User: A phenylalanine sits in a loop of the target, a C2 domain-containing protein from Trichonephila, facing a helical minibinder of 73 residues.

The target sequence is: MGRIFFVVYYENQEEKLHLFIKEVAFIQGRTGVTKIRNPFIRIYLLPQGKIFATTKVHFETLSPEYNEKFSEKILYHELEKTFLRFLLCDKMDDETYVSFGHVTVPLTEKNMRRNKMTWRDFERH

The starting binder is: SRAAKISAEIKFAEIYAKLSPEELKEIQKEYKEGKFDNPLLKDFSKEEKKHLKELFARIFGEGKDLEDFLEER

This is the structural model for those sequences.
């Protein structure tokens, strides 16, 4: 469906979760005549259901390079109960979009390394 | 040229959806060896292969300035 490349880490001193979205590659095109997409990522914290961040929209690409950094304050003990959920979205026109893929990452110590680029494959809805 | 870039991305995304992990690893290995003659890429034009190589350099190549980006405060 597509592969997201990112870094996530927790900063104890300021109690912040940091997320760097590098890029997504190999996004599956639309079904139909026009295959190309306008991809962007919506990021949620679960189970809270809170939006963490939204990337900019890239147009007419299946391999967007975002290079976007986000951070939010979160207490360490809440982190152990929290999952980072990426929604792969496609901007259709105007103000409409569809979500067509997802992946959820547990915020465990092995998944949160400051200098470690990680990747996950999106799953179809 | 833009059309060729888009076409290359569409074509490879369809291939990627059908790849096993082993097949992807083989393509990555062949790319790092400077080889670009995998049968799965047979239907790509010269210009499309150029764009695909640029994509592979991003994805399979050496790391970016990740350390510089993350060392900021």
């Amino acid at each position: 469906m597509g592969r997201i490349f990112f870094v996530v880490y927790y900063e104890n001193q300021e109690e912040k979760l940091h997320l760097f979205i590098k890029e997504v590659a190999f996004i599956q095109g639309r079904t139909g005549v026009t295959k190309i997409r306008n991809p962007f990522i919506r990021i949620y914290l679960l189970p809270q259901g809170k939006i963490f961040a939204t990337t900019k929209v890239h147009f007419e690409t299946l391999s967007p390079e975002y290079n976007e950094k986000f951070s939010e304050k979160i207490l360490y003990h809440e982190l152990e109960k929290t999952f980072l959920r990426f929604l792969l979205c496609d901007k259709m026109d105007d103000e409409t979009y569809v979500s067509f893929g997802h992946v959820t990452v547990p915020l465990t110590e092995k998944n949160m390394r400051r200098n470690k680029m990680t990747w996950r494959d999106f799953e179809r809805h | 040229s833009r059309a060729a870039k888009i076409s290359a991305e569409i074509k490879f995304a369809e291939i990627y959806a059908k790849l096993s992990p082993e097949e992807l690893k083989e393509i990555q290995k062949e790319y790092k060896e400077g080889k670009f003659d995998n049968p799965l890429l047979k239907d790509f034009s010269k210009e499309e292969k150029k764009h695909l190589k640029e994509l592979f350099a991003r994805i399979f190549g050496e790391g970016k300035d990740l350390e510089d980006f993350l060392e900021e405060r």

How do they meet?

Reply: That phenylalanine is target F26, and binder F12, Y16, L55 and I59 gather around it. The binder's first helix also reaches target K35, I36, T61 and L62, while binder R58 forms salt bridges with target E23 and E65. The structures and outcomes discussed here are all model predictions, untested by experiment. Each variant is compared with the template, meaning the best design so far.

User: What does I to L at position 15 of the binder do?

Reply: I15, in the first helix, has no steady contact with the target. The variant scores level with the template and is not kept. L15 makes no steady contact either, which probably explains the indifference.

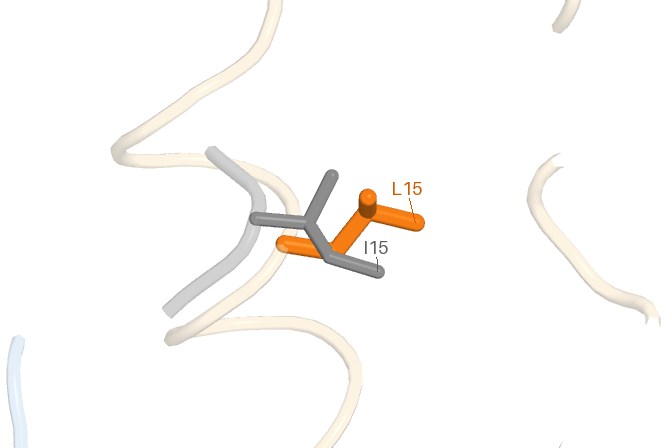
I to L at position 15, with no target residue nearby; close-ups show old side chains in gray, new ones in orange and target residues in blue. Only one of the repeated predictions is pictured each time, with dashes for its possible hydrogen bonds; the text counts only contacts that most of the models share.

User: What about E to L at position 9, F to Y at position 12 and Y to F at position 16?

Reply: E9 hydrogen-bonds to target T61 and the L62 backbone. F12 and Y16 rest against target F26, and Y16 also hydrogen-bonds to target R3 and D121. The variant is inferior by the score, with no reliable placement on the target. Removing the hydrogen-bonding groups of E9 and Y16 may contribute, but the mutations cannot be separated.

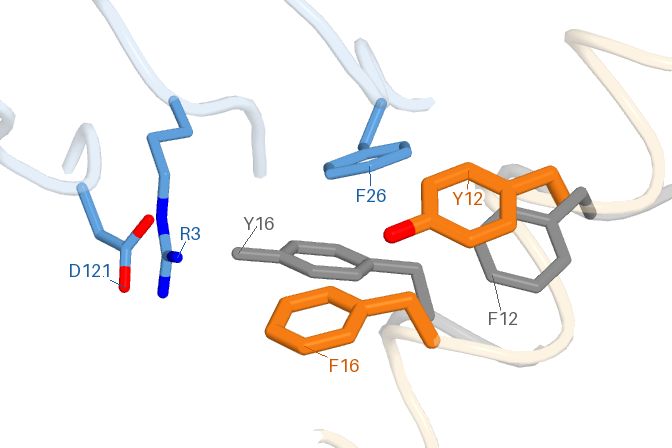
Y to F at position 16 and F to Y at position 12, with target R3, F26 and D121.

User: And A to S at position 13 with E to Q at position 26?

Reply: A13 only grazes target F26, I27, Q28 and L62, and binder E26, in the second helix, has no steady partner. The calculation favors this pair, which becomes the template. The contacts at both positions look unchanged, so they do not explain the gain, although serine does bring a hydroxyl close to the target loop.

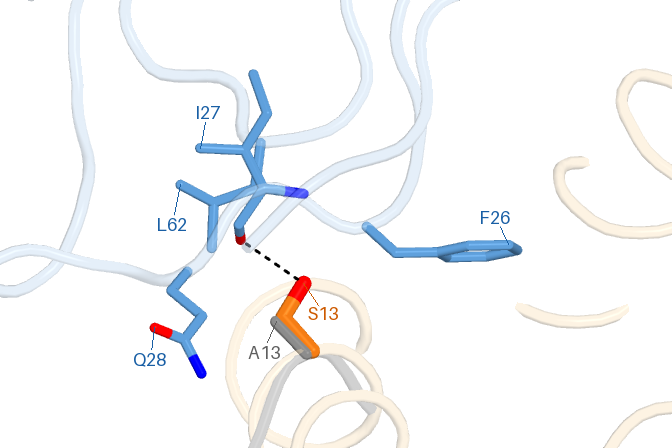
A to S at position 13, with target F26, I27, Q28 and L62.

User: How does Y to L at position 16 fare?

Reply: Y16 lies against target F26 and hydrogen-bonds to target D121. The modelled interaction gets much weaker, and the binder's position becomes uncertain. Leucine has neither the ring nor the hydroxyl, so hydrophobicity alone seems insufficient here.

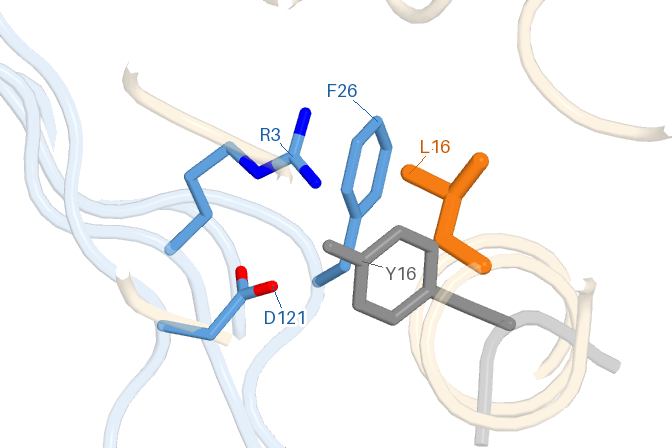
Y to L at position 16, with target R3, F26 and D121.

User: What happens with E to Q at position 72?

Reply: E72, in the binder's tail, has no lasting contact. The variant is superior by the score and is carried forward. Q72 hydrogen-bonds to target K69, and binder F56 now meets target F26, while the Y16 bond to target D121 and the I10 contact with target L62 disappear. The neutral amide may help the tail settle against the target.

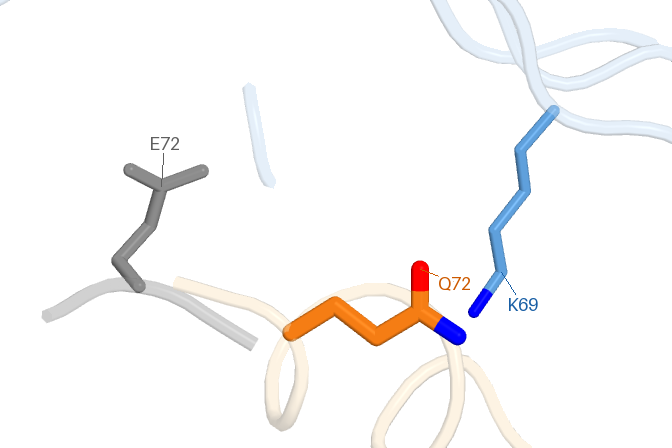
E to Q at position 72, with target K69.

User: And E to D at position 67?

Reply: E67, in the fourth helix, does not steadily engage the target. This variant scores below the template. D67 finds no partner either, and binder F60 loses touch with target F26. Aspartate suits helices less well than glutamate, but the contacts give no direct explanation.

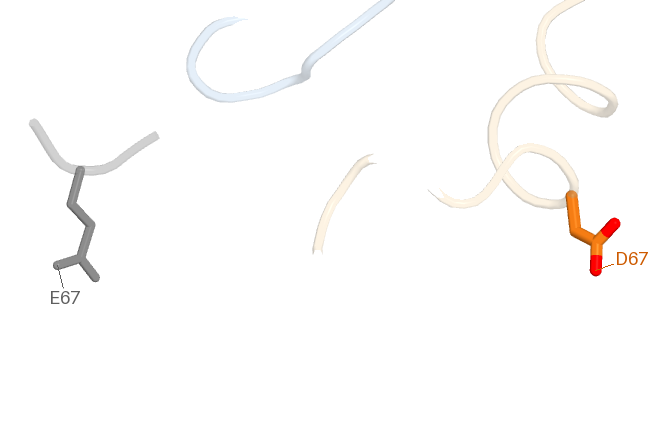
E to D at position 67, with no target residue nearby.

User: What of F to W at position 56 with I to V at position 59?

Reply: Both are in the third helix, where F56 touches target F26 and I59 covers target F5, E23, A25 and F26. The pair is strongly disfavored by the calculation. W56 makes no steady contact, V59 no longer reaches E23, and binder E9 loses a bond to the target's S63 backbone. A bulkier ring and a shorter branch probably spoil the fit, though either could dominate.

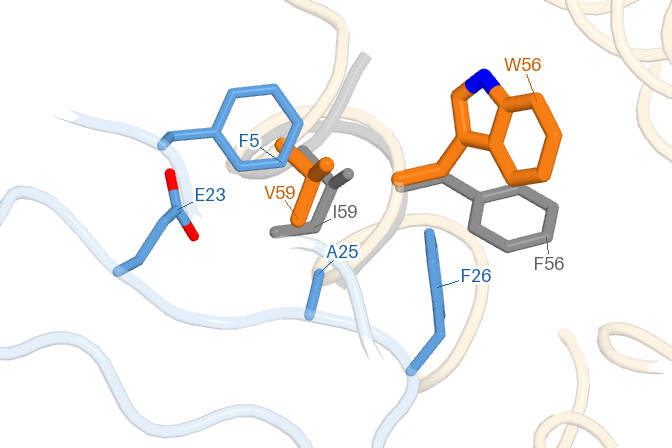
I to V at position 59 and F to W at position 56, with target F5, E23, A25 and F26.

User: How about I to H at position 10, Y to R at position 16 and F to Y at position 69?

Reply: I10 leans on target K35 and I36, Y16 on target F26, and binder F69 on target Y9, F20 and K69. The variant scores far below the template and has no dependable pose. Making these packing residues more polar plausibly costs hydrophobic contact, but none can be singled out.

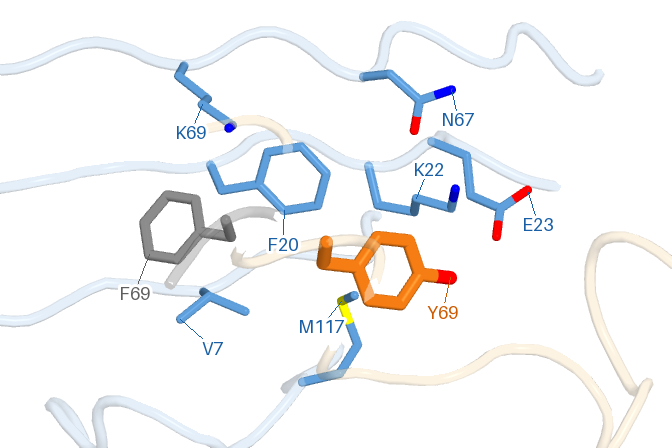
F to Y at position 69, with target V7, F20, K22, E23, N67, K69 and M117.

User: What about I to L at position 15, L to K at position 40 and E to D at position 67?

Reply: None of these residues, including L40 in a binder loop, holds a steady contact. The modelled interaction gets weaker. D67 just brushes target N115, and binder S13 and Y16 gain hydrogen bonds to target Q28 and R3, but binder L55 and F56 come away from target F26. That lost packing may outweigh the new bonds.

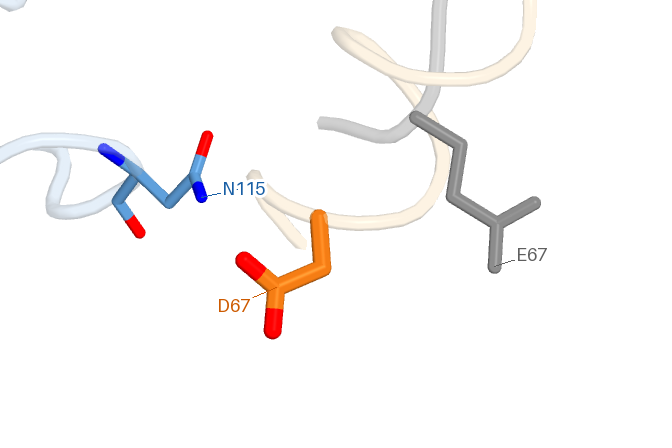
E to D at position 67, with target N115.

User: And I to E at position 10, K to F at position 64 and Q to V at position 72?

Reply: I10 sits against target K35 and I36, binder K64 forms a loop salt bridge with target E23, and Q72 bonds to target K69. The variant is far inferior by the score, and no convincing complex emerges. It puts a charge at a packing position and removes side chains capable of polar contacts, any of which might be responsible.

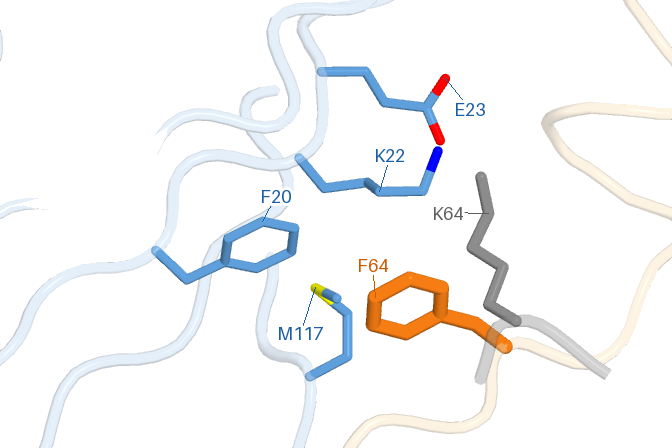
K to F at position 64, with target F20, K22, E23 and M117.

User: What does S to A at position 7 do?

Reply: S7, in the first helix, has no steady partner on the target. The calculation disfavors the mutation. A7 has no partner either, and binder F56 loses contact with target F26, for no reason apparent at position 7.

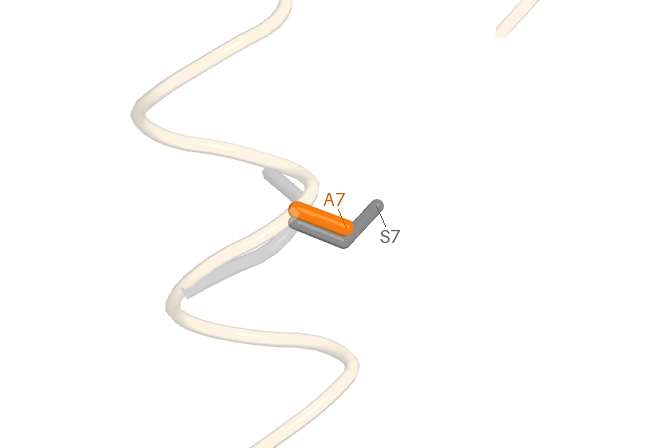
S to A at position 7, with no target residue nearby.

User: How do I to R at position 6, I to F at position 10 and F to W at position 69 fare?

Reply: I6 and I10 share target I36, I10 also meets target K35, and binder F69 touches target Y9, F20 and K69. The modelled interaction gets far weaker, leaving the pose in doubt. Every replacement is larger, so crowding is a possible cause, as is the new charge beside I36.

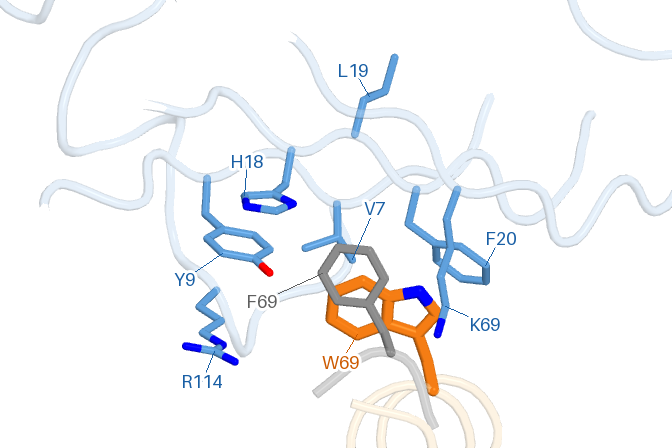
F to W at position 69, with target V7, Y9, H18, L19, F20, K69 and R114.

User: What about L to F at position 55, F to Y at position 60 and K to R at position 64?

Reply: L55 contacts target F26 and S63, binder F60 contacts target F26, and K64 pairs with target E23. The variant scores far below the template and cannot be placed with confidence. These mutations look conservative, but each adds bulk, and the space around F26 may be too tight.

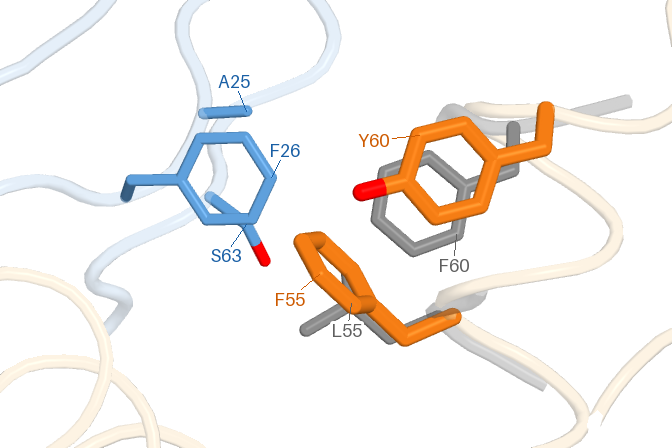
L to F at position 55 and F to Y at position 60, with target A25, F26 and S63.

User: And S to A at position 13?

Reply: In the current template, S13 hydrogen-bonds to the backbone of target I27. The calculation strongly disfavors this reversal. A13 merely skims the loop, and binder F56 and F60 both leave target F26. Since this mutation stands alone, it suggests that the serine hydroxyl helps hold the binder in register and contributed to the earlier paired gain.

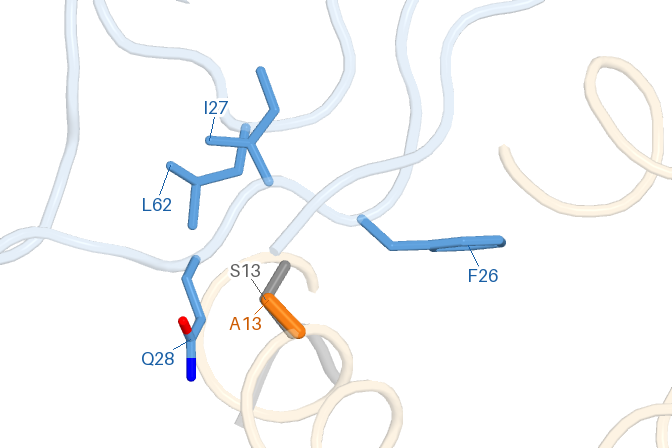
S to A at position 13, with target F26, I27, Q28 and L62.

User: What happens with I to L at position 6 and F to M at position 12?

Reply: I6 rests on target I36, and F12 on target F26. The variant is markedly inferior by the score. L6 and M12 keep those partners, but binder L55 loses target F26 and S63. Side-chain shape probably matters, since touching the same residues does not preserve the surrounding fit.

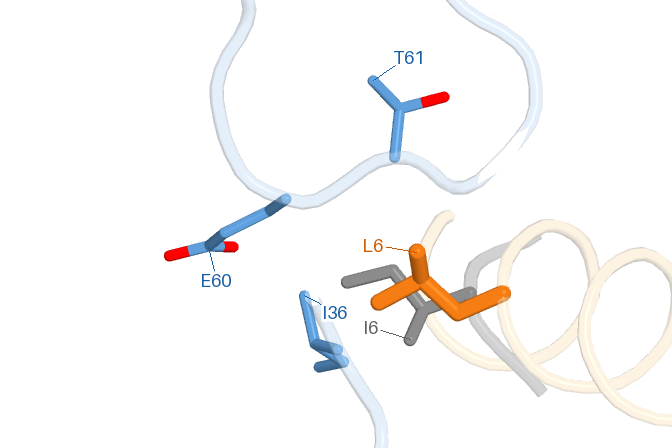
I to L at position 6, with target I36, E60 and T61.

User: How about S to A at position 7, Q to A at position 28 and K to E at position 50?

Reply: These binder residues, in the first, second and third helices, all lack steady target contacts. The modelled interaction gets stronger, and this becomes the template. The new residues make no steady contacts either. Elsewhere, binder I6 gains target E60 and binder F69 gains target R3, while R58 loses its salt bridge to target E65 and I59 leaves target F5. The effect seems indirect, and A7, disfavored alone, cannot be credited by itself.

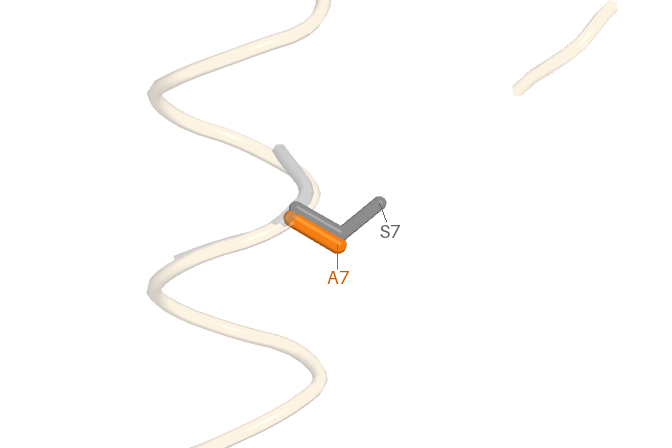
S to A at position 7, with no target residue nearby.

User: And L to K at position 40, E to K at position 54 and E to D at position 67?

Reply: None of these steadily touches the target. The variant scores above the template and is kept. The replacements also stay clear, and binder R58 loses its packing against target S63, so the contacts do not account for the gain. K40 and D67 both appeared in disfavored variants, which suggests that their effect depends on the rest of the sequence.

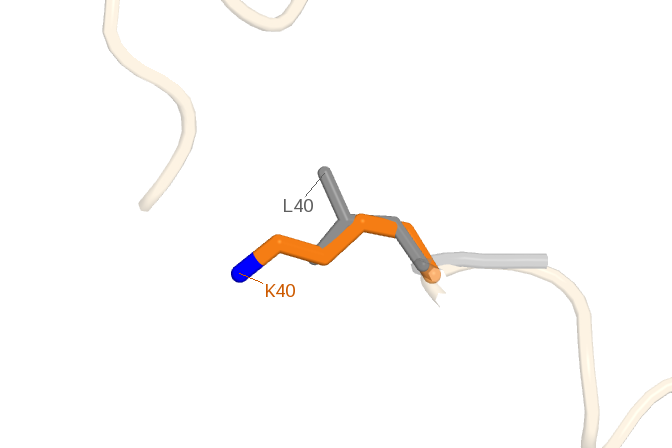
L to K at position 40, with no target residue nearby.

User: Which design is best overall?

Reply: That last variant, which scores far above the starting binder and has a confidently predicted interface. It carries A7, S13, Q26, A28, K40, E50, K54, D67 and Q72.

Its sequence is: SRAAKIAAEIKFSEIYAKLSPEELKQIAKEYKEGKFDNPKLKDFSKEEKEHLKKLFARIFGEGKDLDDFLEQR

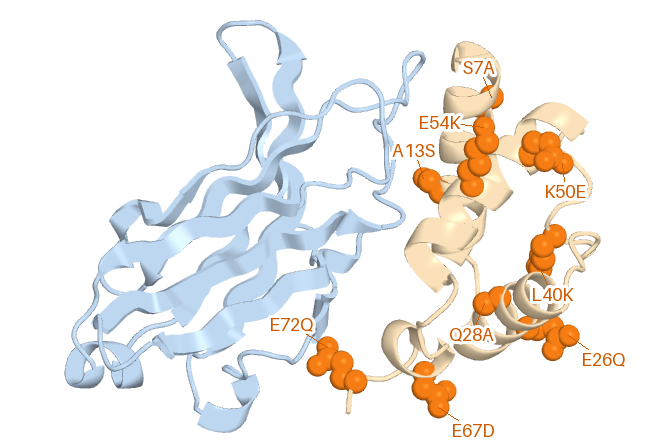
The final complex, with the target in pale blue, the binder in pale orange and side chains that differ from the start as orange spheres.

User: What does this target want from a binder?

Reply: The predictions favor a close hydrophobic and aromatic fit around target F26, supplied by binder F12, Y16, L55, F56, I59, F60 and F69. Single mutations give the clearest support to tyrosine at position 16 and to serine at position 13, whose small polar side chain reaches the target's I27 backbone.

The favored design also keeps isoleucines at positions 6 and 10 against target I36, and E9 bonded to target T61 and the backbone of L62 and S63. Charges complement the rim: binder R58 and K64 pair with target E23, R2 with target E60, and E14 with target K35. Neutral Q72, favored over glutamate, ends up bonding to target W119 and R120.

The calculation disfavors variants that enlarge, shrink or add polarity to the packing residues, although most were changed in groups. Mutations away from the interface go either way, so they are best judged in the sequence that will carry them.